The target is a DUF3969 domain-containing protein from Bacillaceae.

Target sequence: MDQLLLNATSKEELEKILLLNVVGLIEGINENSITIEEAEKVLFSPYIMKLVDSMGISKEVLEVIHLGTELEDVESLIPEKLPESLIEIKEKSINLLEKRKEHKFQDKVIKKY

Starting nanobody, numbered sequentially along the chain: QWQLVESGGGLVQAGGSLRLSCTASGFILSDFSSGWYRQTAGNEREWVAFIFRSGSLFYADSVKGRFTISRDNAKNTVYLQMNSLKPEDTAVYYCAAGSSLLGRESWGQGTPVTVSS

In silico complex, binder last:
Amino acid sequence: MDQLLLNATSKEELEKILLLNVVGLIEGINENSITIEEAEKVLFSPYIMKLVDSMGISKEVLEVIHLGTELEDVESLIPEKLPESLIEIKEKSINLLEKRKEHKFQDKVIKKY
Amino acid sequence: QWQLVESGGGLVQAGGSLRLSCTASGFILSDFSSGWYRQTAGNEREWVAFIFRSGSLFYADSVKGRFTISRDNAKNTVYLQMNSLKPEDTAVYYCAAGSSLLGRESWGQGTPVTVSS
């Protein structure tokens, strides 16, 4: 099977792609359509944090991913606070997208690899 | 070997204050979420306050505004400052640190706190 590539042509486009994925994963977790463990494989892991940090992603975007990596601990240690954590991550991510509203994608993001 | 050692418990009058300390050995405490649980006789442990790797702080509603959790990374220690203590705060307080991502957690032996009226 062919592979698909999510292609960013700038730091700003990469940040928007990451933030859109954060919002999607948070809603998936909130609706019980994806588990926190699955979200870790997609985005919320130390591997992804190291990767995106090395690419010079803003500290604000790195922070929302970092909060995502803590969701499993919130669920296991203080589960009654999980809804609050999900809301915080989503609201921060939407605010960061709003700040990047003027940075339009220039071309199709999904490409054949 | 991972160890957590609590100290600072004791007997105090209602309205008083105590500061609990929990020092980690064998691992770097700030790499994990850490905090405090408490347990009264015949009940399950309940969480009290946590500080996460990111620095995020969480408090149980029953202690919010009265208790403060903090971490001193140089001393590898997490603290619980307990002010305006009430008799219902009487419990054995346990330090815990862990990461579900790594499948690892550690608990202290507990430090008793008694608040007299």
């Amino acid at each position: 099977m062919d592979q698909l590539l999510l292609n960013a042509t700038s730091k700003e486009e990469l940040e928007k792609i990451l933030l859109l994925n954060v919002v999607g994963l948070i809603e998936g977790i909130n609706e019980n359509s994806i588990t926190i463990e699955e979200a870790e494989k997609v985005l919320f892991s130390p591997y992804i944090m190291k990767l995106v940090d090395s690419m010079g992603i803003s500290k604000e975007v790195l922070e929302v991913i970092h909060l995502g990596t803590e969701l499993e601990d919130v669920e296991s240690l203080i589960p009654e606070k999980l809804p609050e954590s999900l809301i915080e991550i989503k609201e921060k991510s939407i605010n960061l997208l709003e700040k990047r509203k003027e940075h339009k994608f220039q071309d199709k993001v999904i490409k054949k690899y | 070997q991972w160890q957590l050692v609590e100290s600072g418990g004791g007997l105090v009058q209602a309205g008083g204050s105590l500061r609990l300390s929990c020092t980690a050995s064998g691992f770097i405490l700030s790499d994990f979420s850490s905090g405090w649980y408490r347990q009264t006789a015949g009940n399950e442990r309940e969480w009290v306050a946590f500080i996460f790797r990111s620095g995020s702080l969480f408090y149980a509603d029953s202690v919010k505004g009265r208790f403060t959790i903090s971490r001193d990374n140089a001393k590898n220690t997490v603290y619980l400052q307990m002010n305006s203590l009430k008799p219902e705060d009487t419990a054995v307080y346990y330090c815990a640190a862990g990461s579900s991502l790594l499948g690892r957690e550690s608990w202290g032996q507990g430090t008793p706190v008694t608040v007299s009226s």

Every structure and outcome described here comes from computation, and none has been measured.

## Design 1: G98Y

G98, in the binder's CDR3, has no side chain and only grazes target D73. With tyrosine there, the nanobody is predicted to bind more tightly. The ring lies against target D73, S76 and L77, and the new residue hydrogen bonds to S76. It probably helps by filling space that glycine leaves empty. This design becomes the parent, on which further edits are made.

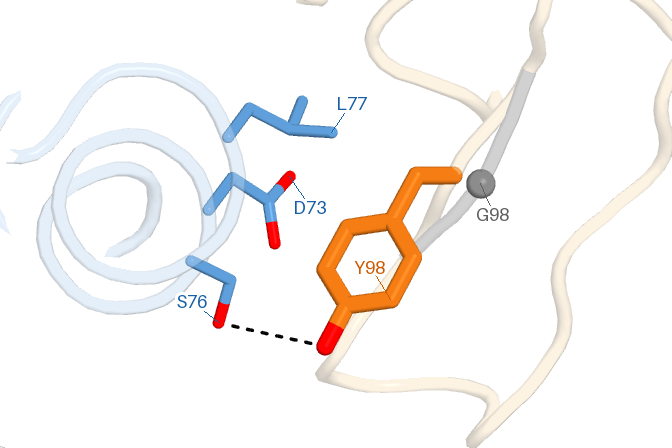
G98Y beside target D73, S76 and L77, with the old residue in gray, the new side chain in orange and the target's residues in blue. Dashes in these pictures mark polar contacts in a single prediction; the text counts only contacts that most of the models share.

## Design 2: S33R

In CDR1, S33 rests against target D73 and hydrogen bonds to it. Arginine lowers predicted affinity, so the parent stays. R33 forms a salt bridge with D73, but binder F50 and F52 both lose contact with target L77. The long, charged side chain may disturb more nonpolar packing than the salt bridge repays.

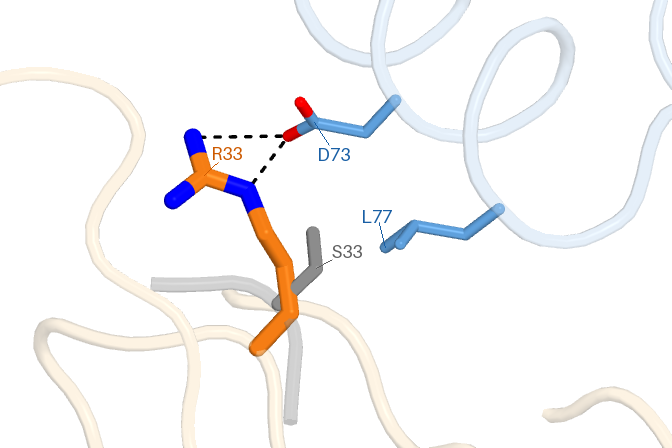
S33R with target D73 and L77.

## Design 3: Y59W

Y59 of CDR2 makes only a glancing contact with target K81. Tryptophan leaves predicted affinity about the same and is not kept. The larger ring engages K81 no better, which suggests a position on the margin of the interface.

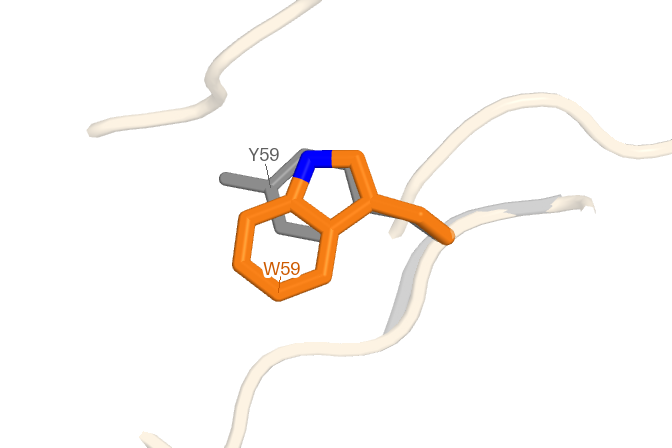
Y59W, with no target residue near enough to be drawn.

## Design 4: F58I

The ring of F58, also in CDR2, sits against target I78 and K81. Isoleucine brings a large predicted loss, and the parent keeps F58. I58 still reaches both residues, while binder F52 loses target L77. A flat ring may fit this surface better than a branched chain, though the contacts alone do not explain so large an effect.

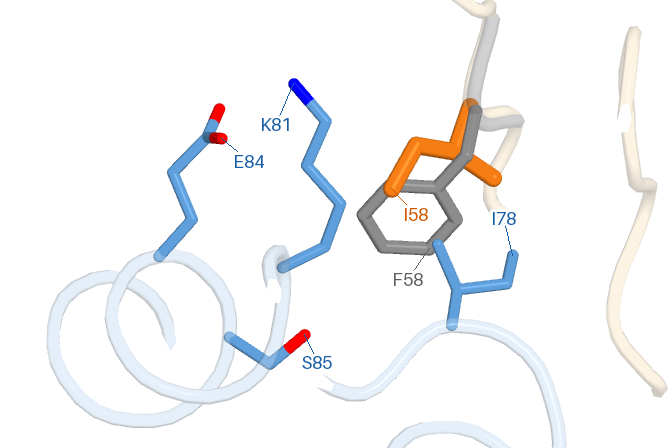
F58I among target I78, K81, E84 and S85.

## Design 5: S33A and L101H

Binder S33 hydrogen bonds to target D73, and L101 in CDR3 leans on target P46. With both edits, the design is expected to be a stronger binder and becomes the parent. A33 gives up the bond and just brushes target L77. H101 keeps P46, adds target E40 and hydrogen bonds to the backbone of target T69. Binder Y98 and S100 also gain hydrogen bonds to target E72. This comparison alone cannot divide the credit between the edits.

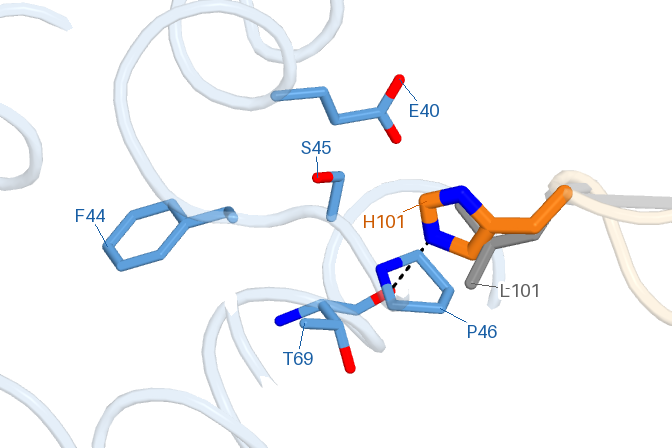
L101H with target E40, F44, S45, P46 and T69.

## Design 6: S54A

S54 in CDR2 touches target H66 and hydrogen bonds to target E70 through both its backbone and its hydroxyl. The predicted effect of alanine is negative, so serine stays. A54 retains the H66 contact and the backbone bond, making the missing hydroxyl bond the likely cause. Binder Y98 also loses its bond to target E72.

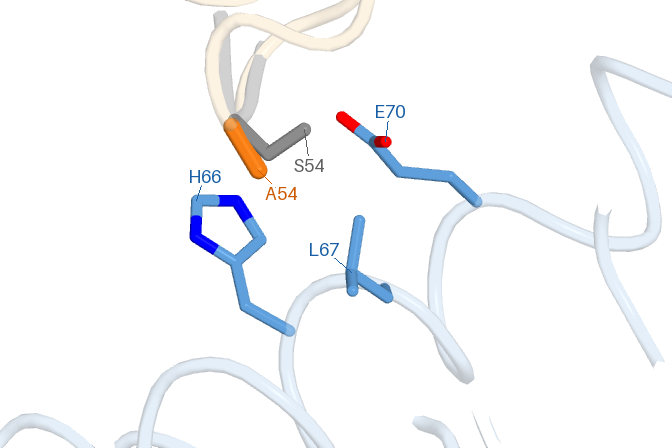
S54A beside target H66, L67 and E70.

## Design 7: A33L

The parent's A33 is only just within reach of target L77. Leucine makes no appreciable difference to predicted binding and is not carried forward. L33 settles against target D73 and L77, while binder F50 shifts from L77 to target I78 and binder R53 loses a hydrogen bond to target T69. The gains and losses may simply cancel.

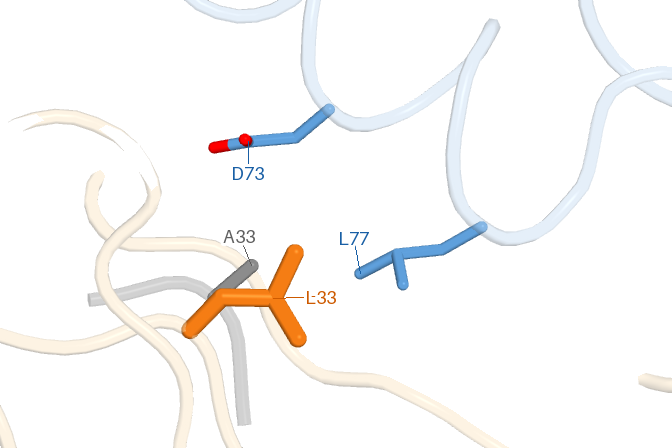
A33L with target D73 and L77.

## Design 8: S54D

Aspartate replaces binder S54, whose hydroxyl bonds to target E70. The design is predicted to bind far more weakly and is set aside. D54 keeps the backbone bond but puts a negative charge next to the E70 carboxylate. Repulsion probably compounds the loss of the hydroxyl, even though binder R53 gains a salt bridge with E70.

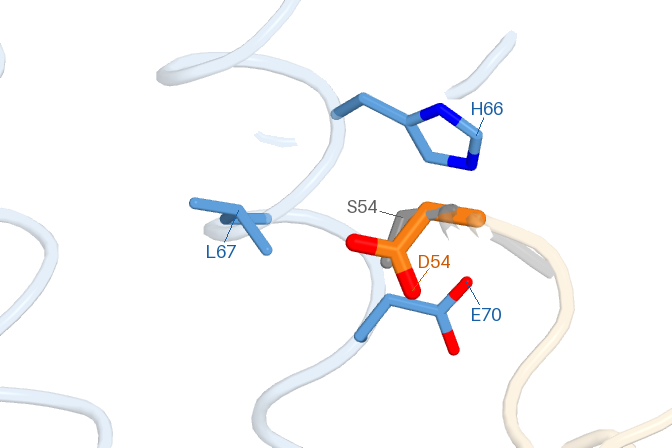
S54D near target H66, L67 and E70.

## Design 9: S54I and S56A

Binder S54 contacts target H66 and E70, while nearby S56 in CDR2 skims target L67 and E70. Together the edits give a large predicted loss, and neither is kept. I54 lies against target E63, H66 and L67 but makes no hydrogen bond to E70, even through its backbone. A56 has no consistent contact with the target. Losing the bonds to E70 is a plausible cause, but either edit could contribute.

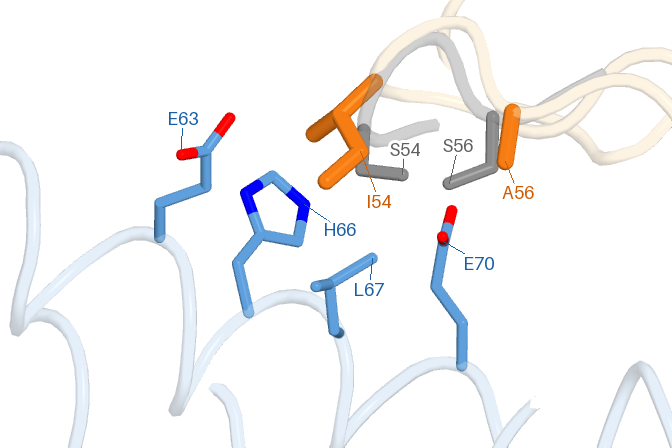
S54I and S56A with target E63, H66, L67 and E70.

## Design 10: H101L

Binder H101, which touches target E40 and P46 and bonds to the backbone of target T69, returns to leucine. Predicted affinity is essentially unchanged, and the parent retains histidine. L101 contacts only P46, and binder Y98 and S100 lose their bonds to target E72, so those extra contacts appear to add little. This variant differs from design 1 only by S33A, which points to alanine as the likelier source of the predicted gain in design 5.

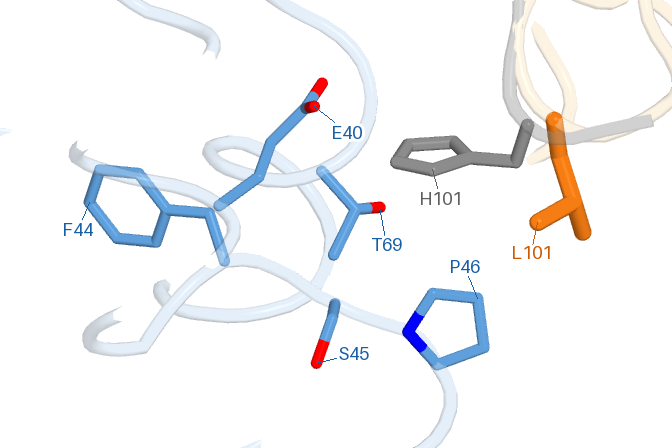
H101L with target E40, F44, S45, P46 and T69.

## Design 11: Y98H

The parent's Y98 covers target D73, S76 and L77 and hydrogen bonds to target E72 and S76. The predicted effect of histidine is neutral, so tyrosine remains. H98 keeps only the L77 contact. Read alongside design 1, this suggests that a ring reaching L77 matters more than the hydrogen bonds tyrosine supplies.

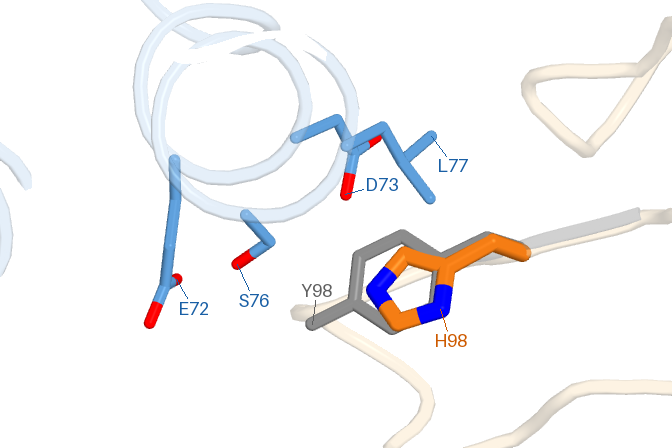
Y98H beside target E72, D73, S76 and L77.

## Design 12: S56T

Binder S56 lies at the fringe of target L67 and E70. With threonine, the design is expected to bind about as well as the parent, which stays in place. T56 makes the same faint contacts, so its added methyl group seems to find nothing useful to cover.

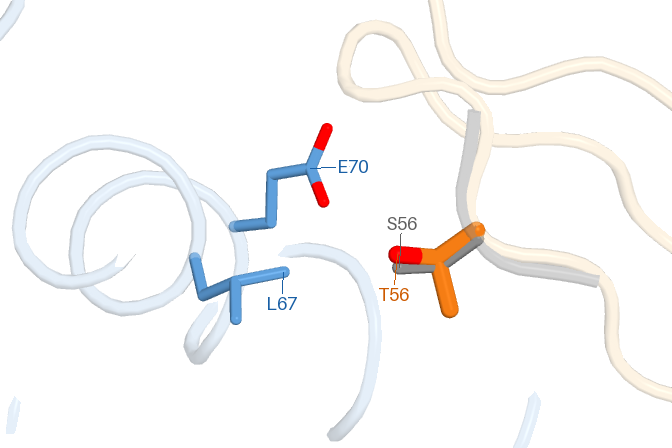
S56T near target L67 and E70.

## Design 13: F52T

F52 in CDR2 spreads across target E70, D73, V74 and I78. Predicted affinity is much lower with threonine, and the edit is dropped. T52 touches E70 and hydrogen bonds to it but no longer reaches the others. A new polar bond apparently cannot replace a ring that covers the nonpolar side chains of V74 and I78.

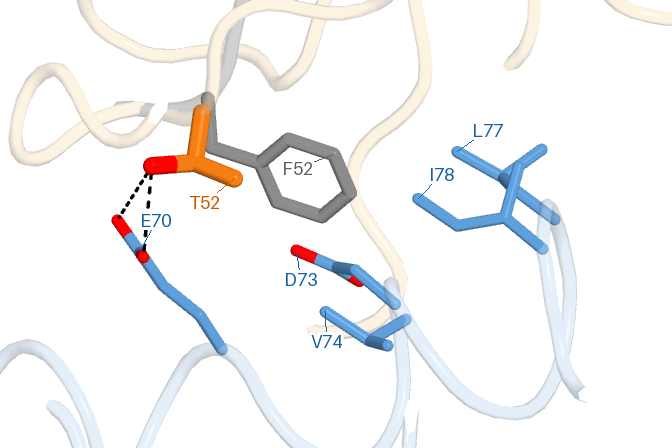
F52T with target E70, D73, V74, L77 and I78.

## Design 14: S54I

Isoleucine again replaces binder S54 and its hydroxyl bond to target E70, this time with binder S56 intact. The result is a predicted loss, and the parent stands. I54 contacts target E63, H66, L67 and E70 and keeps the backbone bond, yet this broader contact seems not to make up for the hydroxyl. The loss is milder than in design 9, suggesting that S56A adds to the damage there.

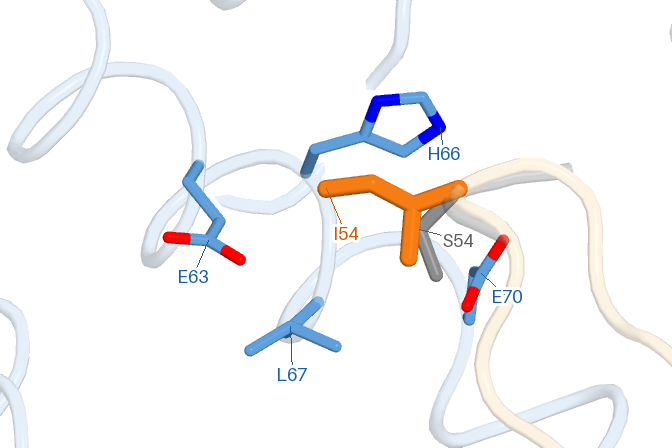
S54I among target E63, H66, L67 and E70.

## Design 15: F52W

This edit enlarges the ring that binder F52 lays over target E70, D73, V74 and I78. The design is expected to be a much weaker binder and is not kept. W52 retains all those neighbors and adds target L77, while binder Y98 loses its bond to target E72. The contacts do not readily explain the drop, although the bulkier ring may strain a site that fits phenylalanine closely.

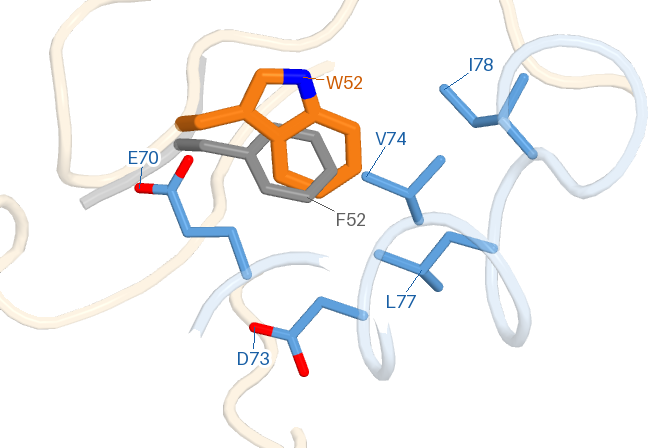
F52W with target E70, D73, V74, L77 and I78.

## Design 16: S54N

An amide takes the place of the binder's S54 hydroxyl, which bonds to target E70. The nanobody is predicted to bind more weakly, so serine is retained. N54 touches target H66 and E70 and preserves the backbone bond, but its side chain makes no hydrogen bond to E70. Polarity alone seems insufficient, perhaps because the donor must sit where the shorter serine places it.

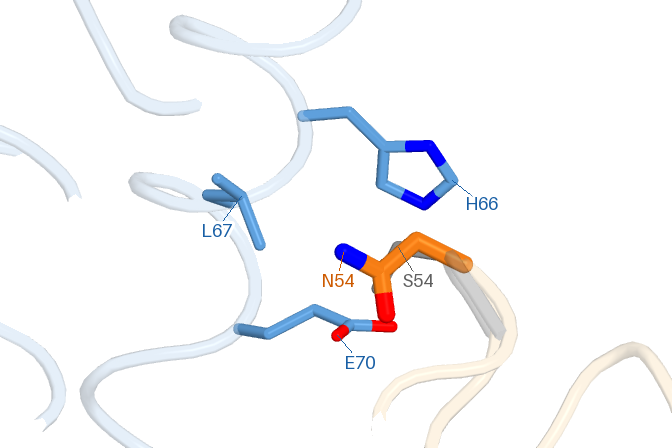
S54N beside target H66, L67 and E70.

## Design 17: F52I and Y98F

Binder F52 covers target E70, D73, V74 and I78, while binder Y98 rests on target D73, S76 and L77 and bonds to E72 and S76. The predicted effect of editing both is strongly negative, and the parent is unchanged. The complex cannot be modelled reliably, so no new contacts can be described. The other F52 variants make F52I the likelier cause, but neither edit is tested alone.

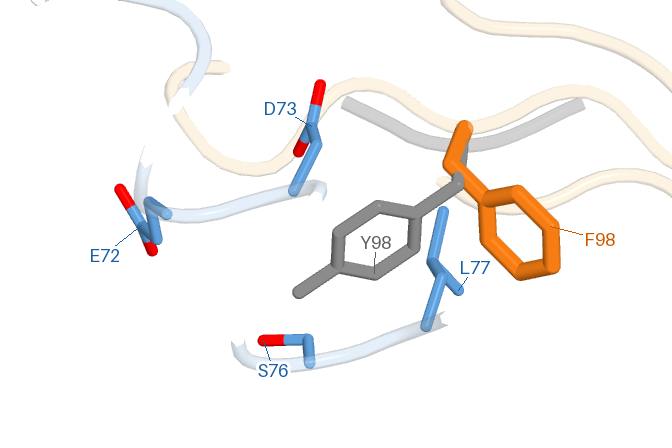
Y98F with target E72, D73, S76 and L77.

## Design 18: R53P

R53 in CDR2 hydrogen bonds to target T69 and E70 and forms a salt bridge with target D73. Proline gives a predicted gain, and this design becomes the parent. P53 only grazes target H66 and E70. Elsewhere, binder F58 gains contact with target V74, and binder Y98 loses its bond to target S76. These contacts do not account for the gain. One possibility is that proline's restricted backbone favors a loop shape that suits its neighbors F52 and S54.

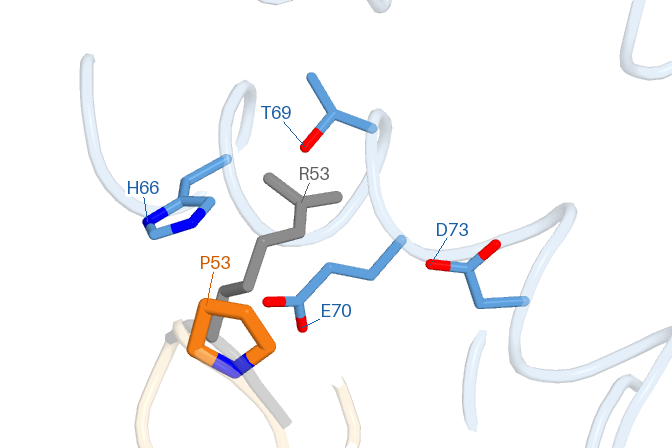
R53P near target H66, T69, E70 and D73.

## Design 19: Y59E

Glutamate replaces binder Y59, which has only slight contact with target K81. Predicted affinity is about the same, and the parent keeps tyrosine. Despite their opposite charges, E59 forms no salt bridge with K81, probably because it sits too far out.

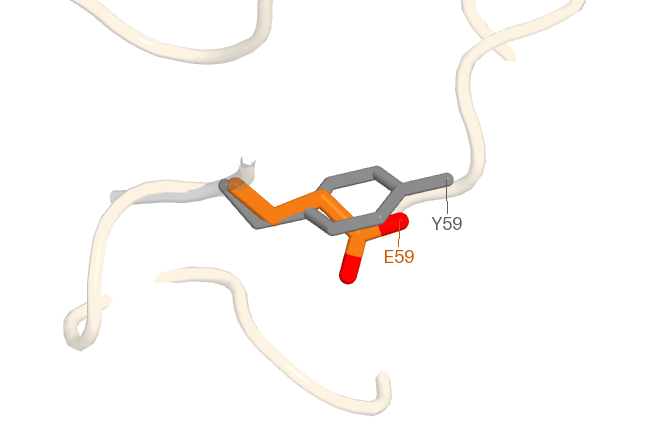
Y59E, with no target residue close enough to appear.

## The best design and what the target favors

Design 18 is the best of the series. It carries S33A, R53P, G98Y and L101H, its interface is modelled with confidence, and its predicted affinity is far higher than that of the starting nanobody.

Final sequence: QWQLVESGGGLVQAGGSLRLSCTASGFILSDFASGWYRQTAGNEREWVAFIFPSGSLFYADSVKGRFTISRDNAKNTVYLQMNSLKPEDTAVYYCAAYSSHLGRESWGQGTPVTVSS

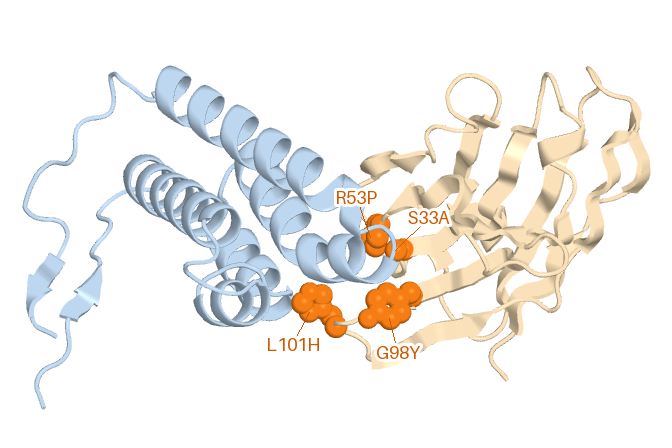
The whole final complex, with the target in pale blue, the binder in pale orange and the side chains that differ from the start as orange spheres.

The predictions favor aromatic rings over the target's nonpolar V74, L77 and I78, at a largely helical site. Phenylalanine is preferred at binder position 52, where both threonine and tryptophan bring large predicted losses, and at 58, where isoleucine does the same. Position 98 benefits from a ring that reaches target L77, whether tyrosine or histidine. Binder W47 and F50 also cover this patch, though no edit tests them.

At target E70, the predictions favor serine at binder position 54, bonding through both hydroxyl and backbone. Next door, proline is preferred to arginine at 53. Position 33 accepts nonpolar alanine or leucine, and 101 accepts histidine or leucine against target P46. Position 56 tolerates threonine, and 59 is indifferent to the substitutions tried.

The edits to avoid are those that remove the binder's S54 hydroxyl, especially for a negative charge, resize F52, strip the ring from F58 or put arginine at 33. Against this target, predicted affinity appears to depend more on well-fitted rings and a well-placed hydroxyl than on added salt bridges or broader contact.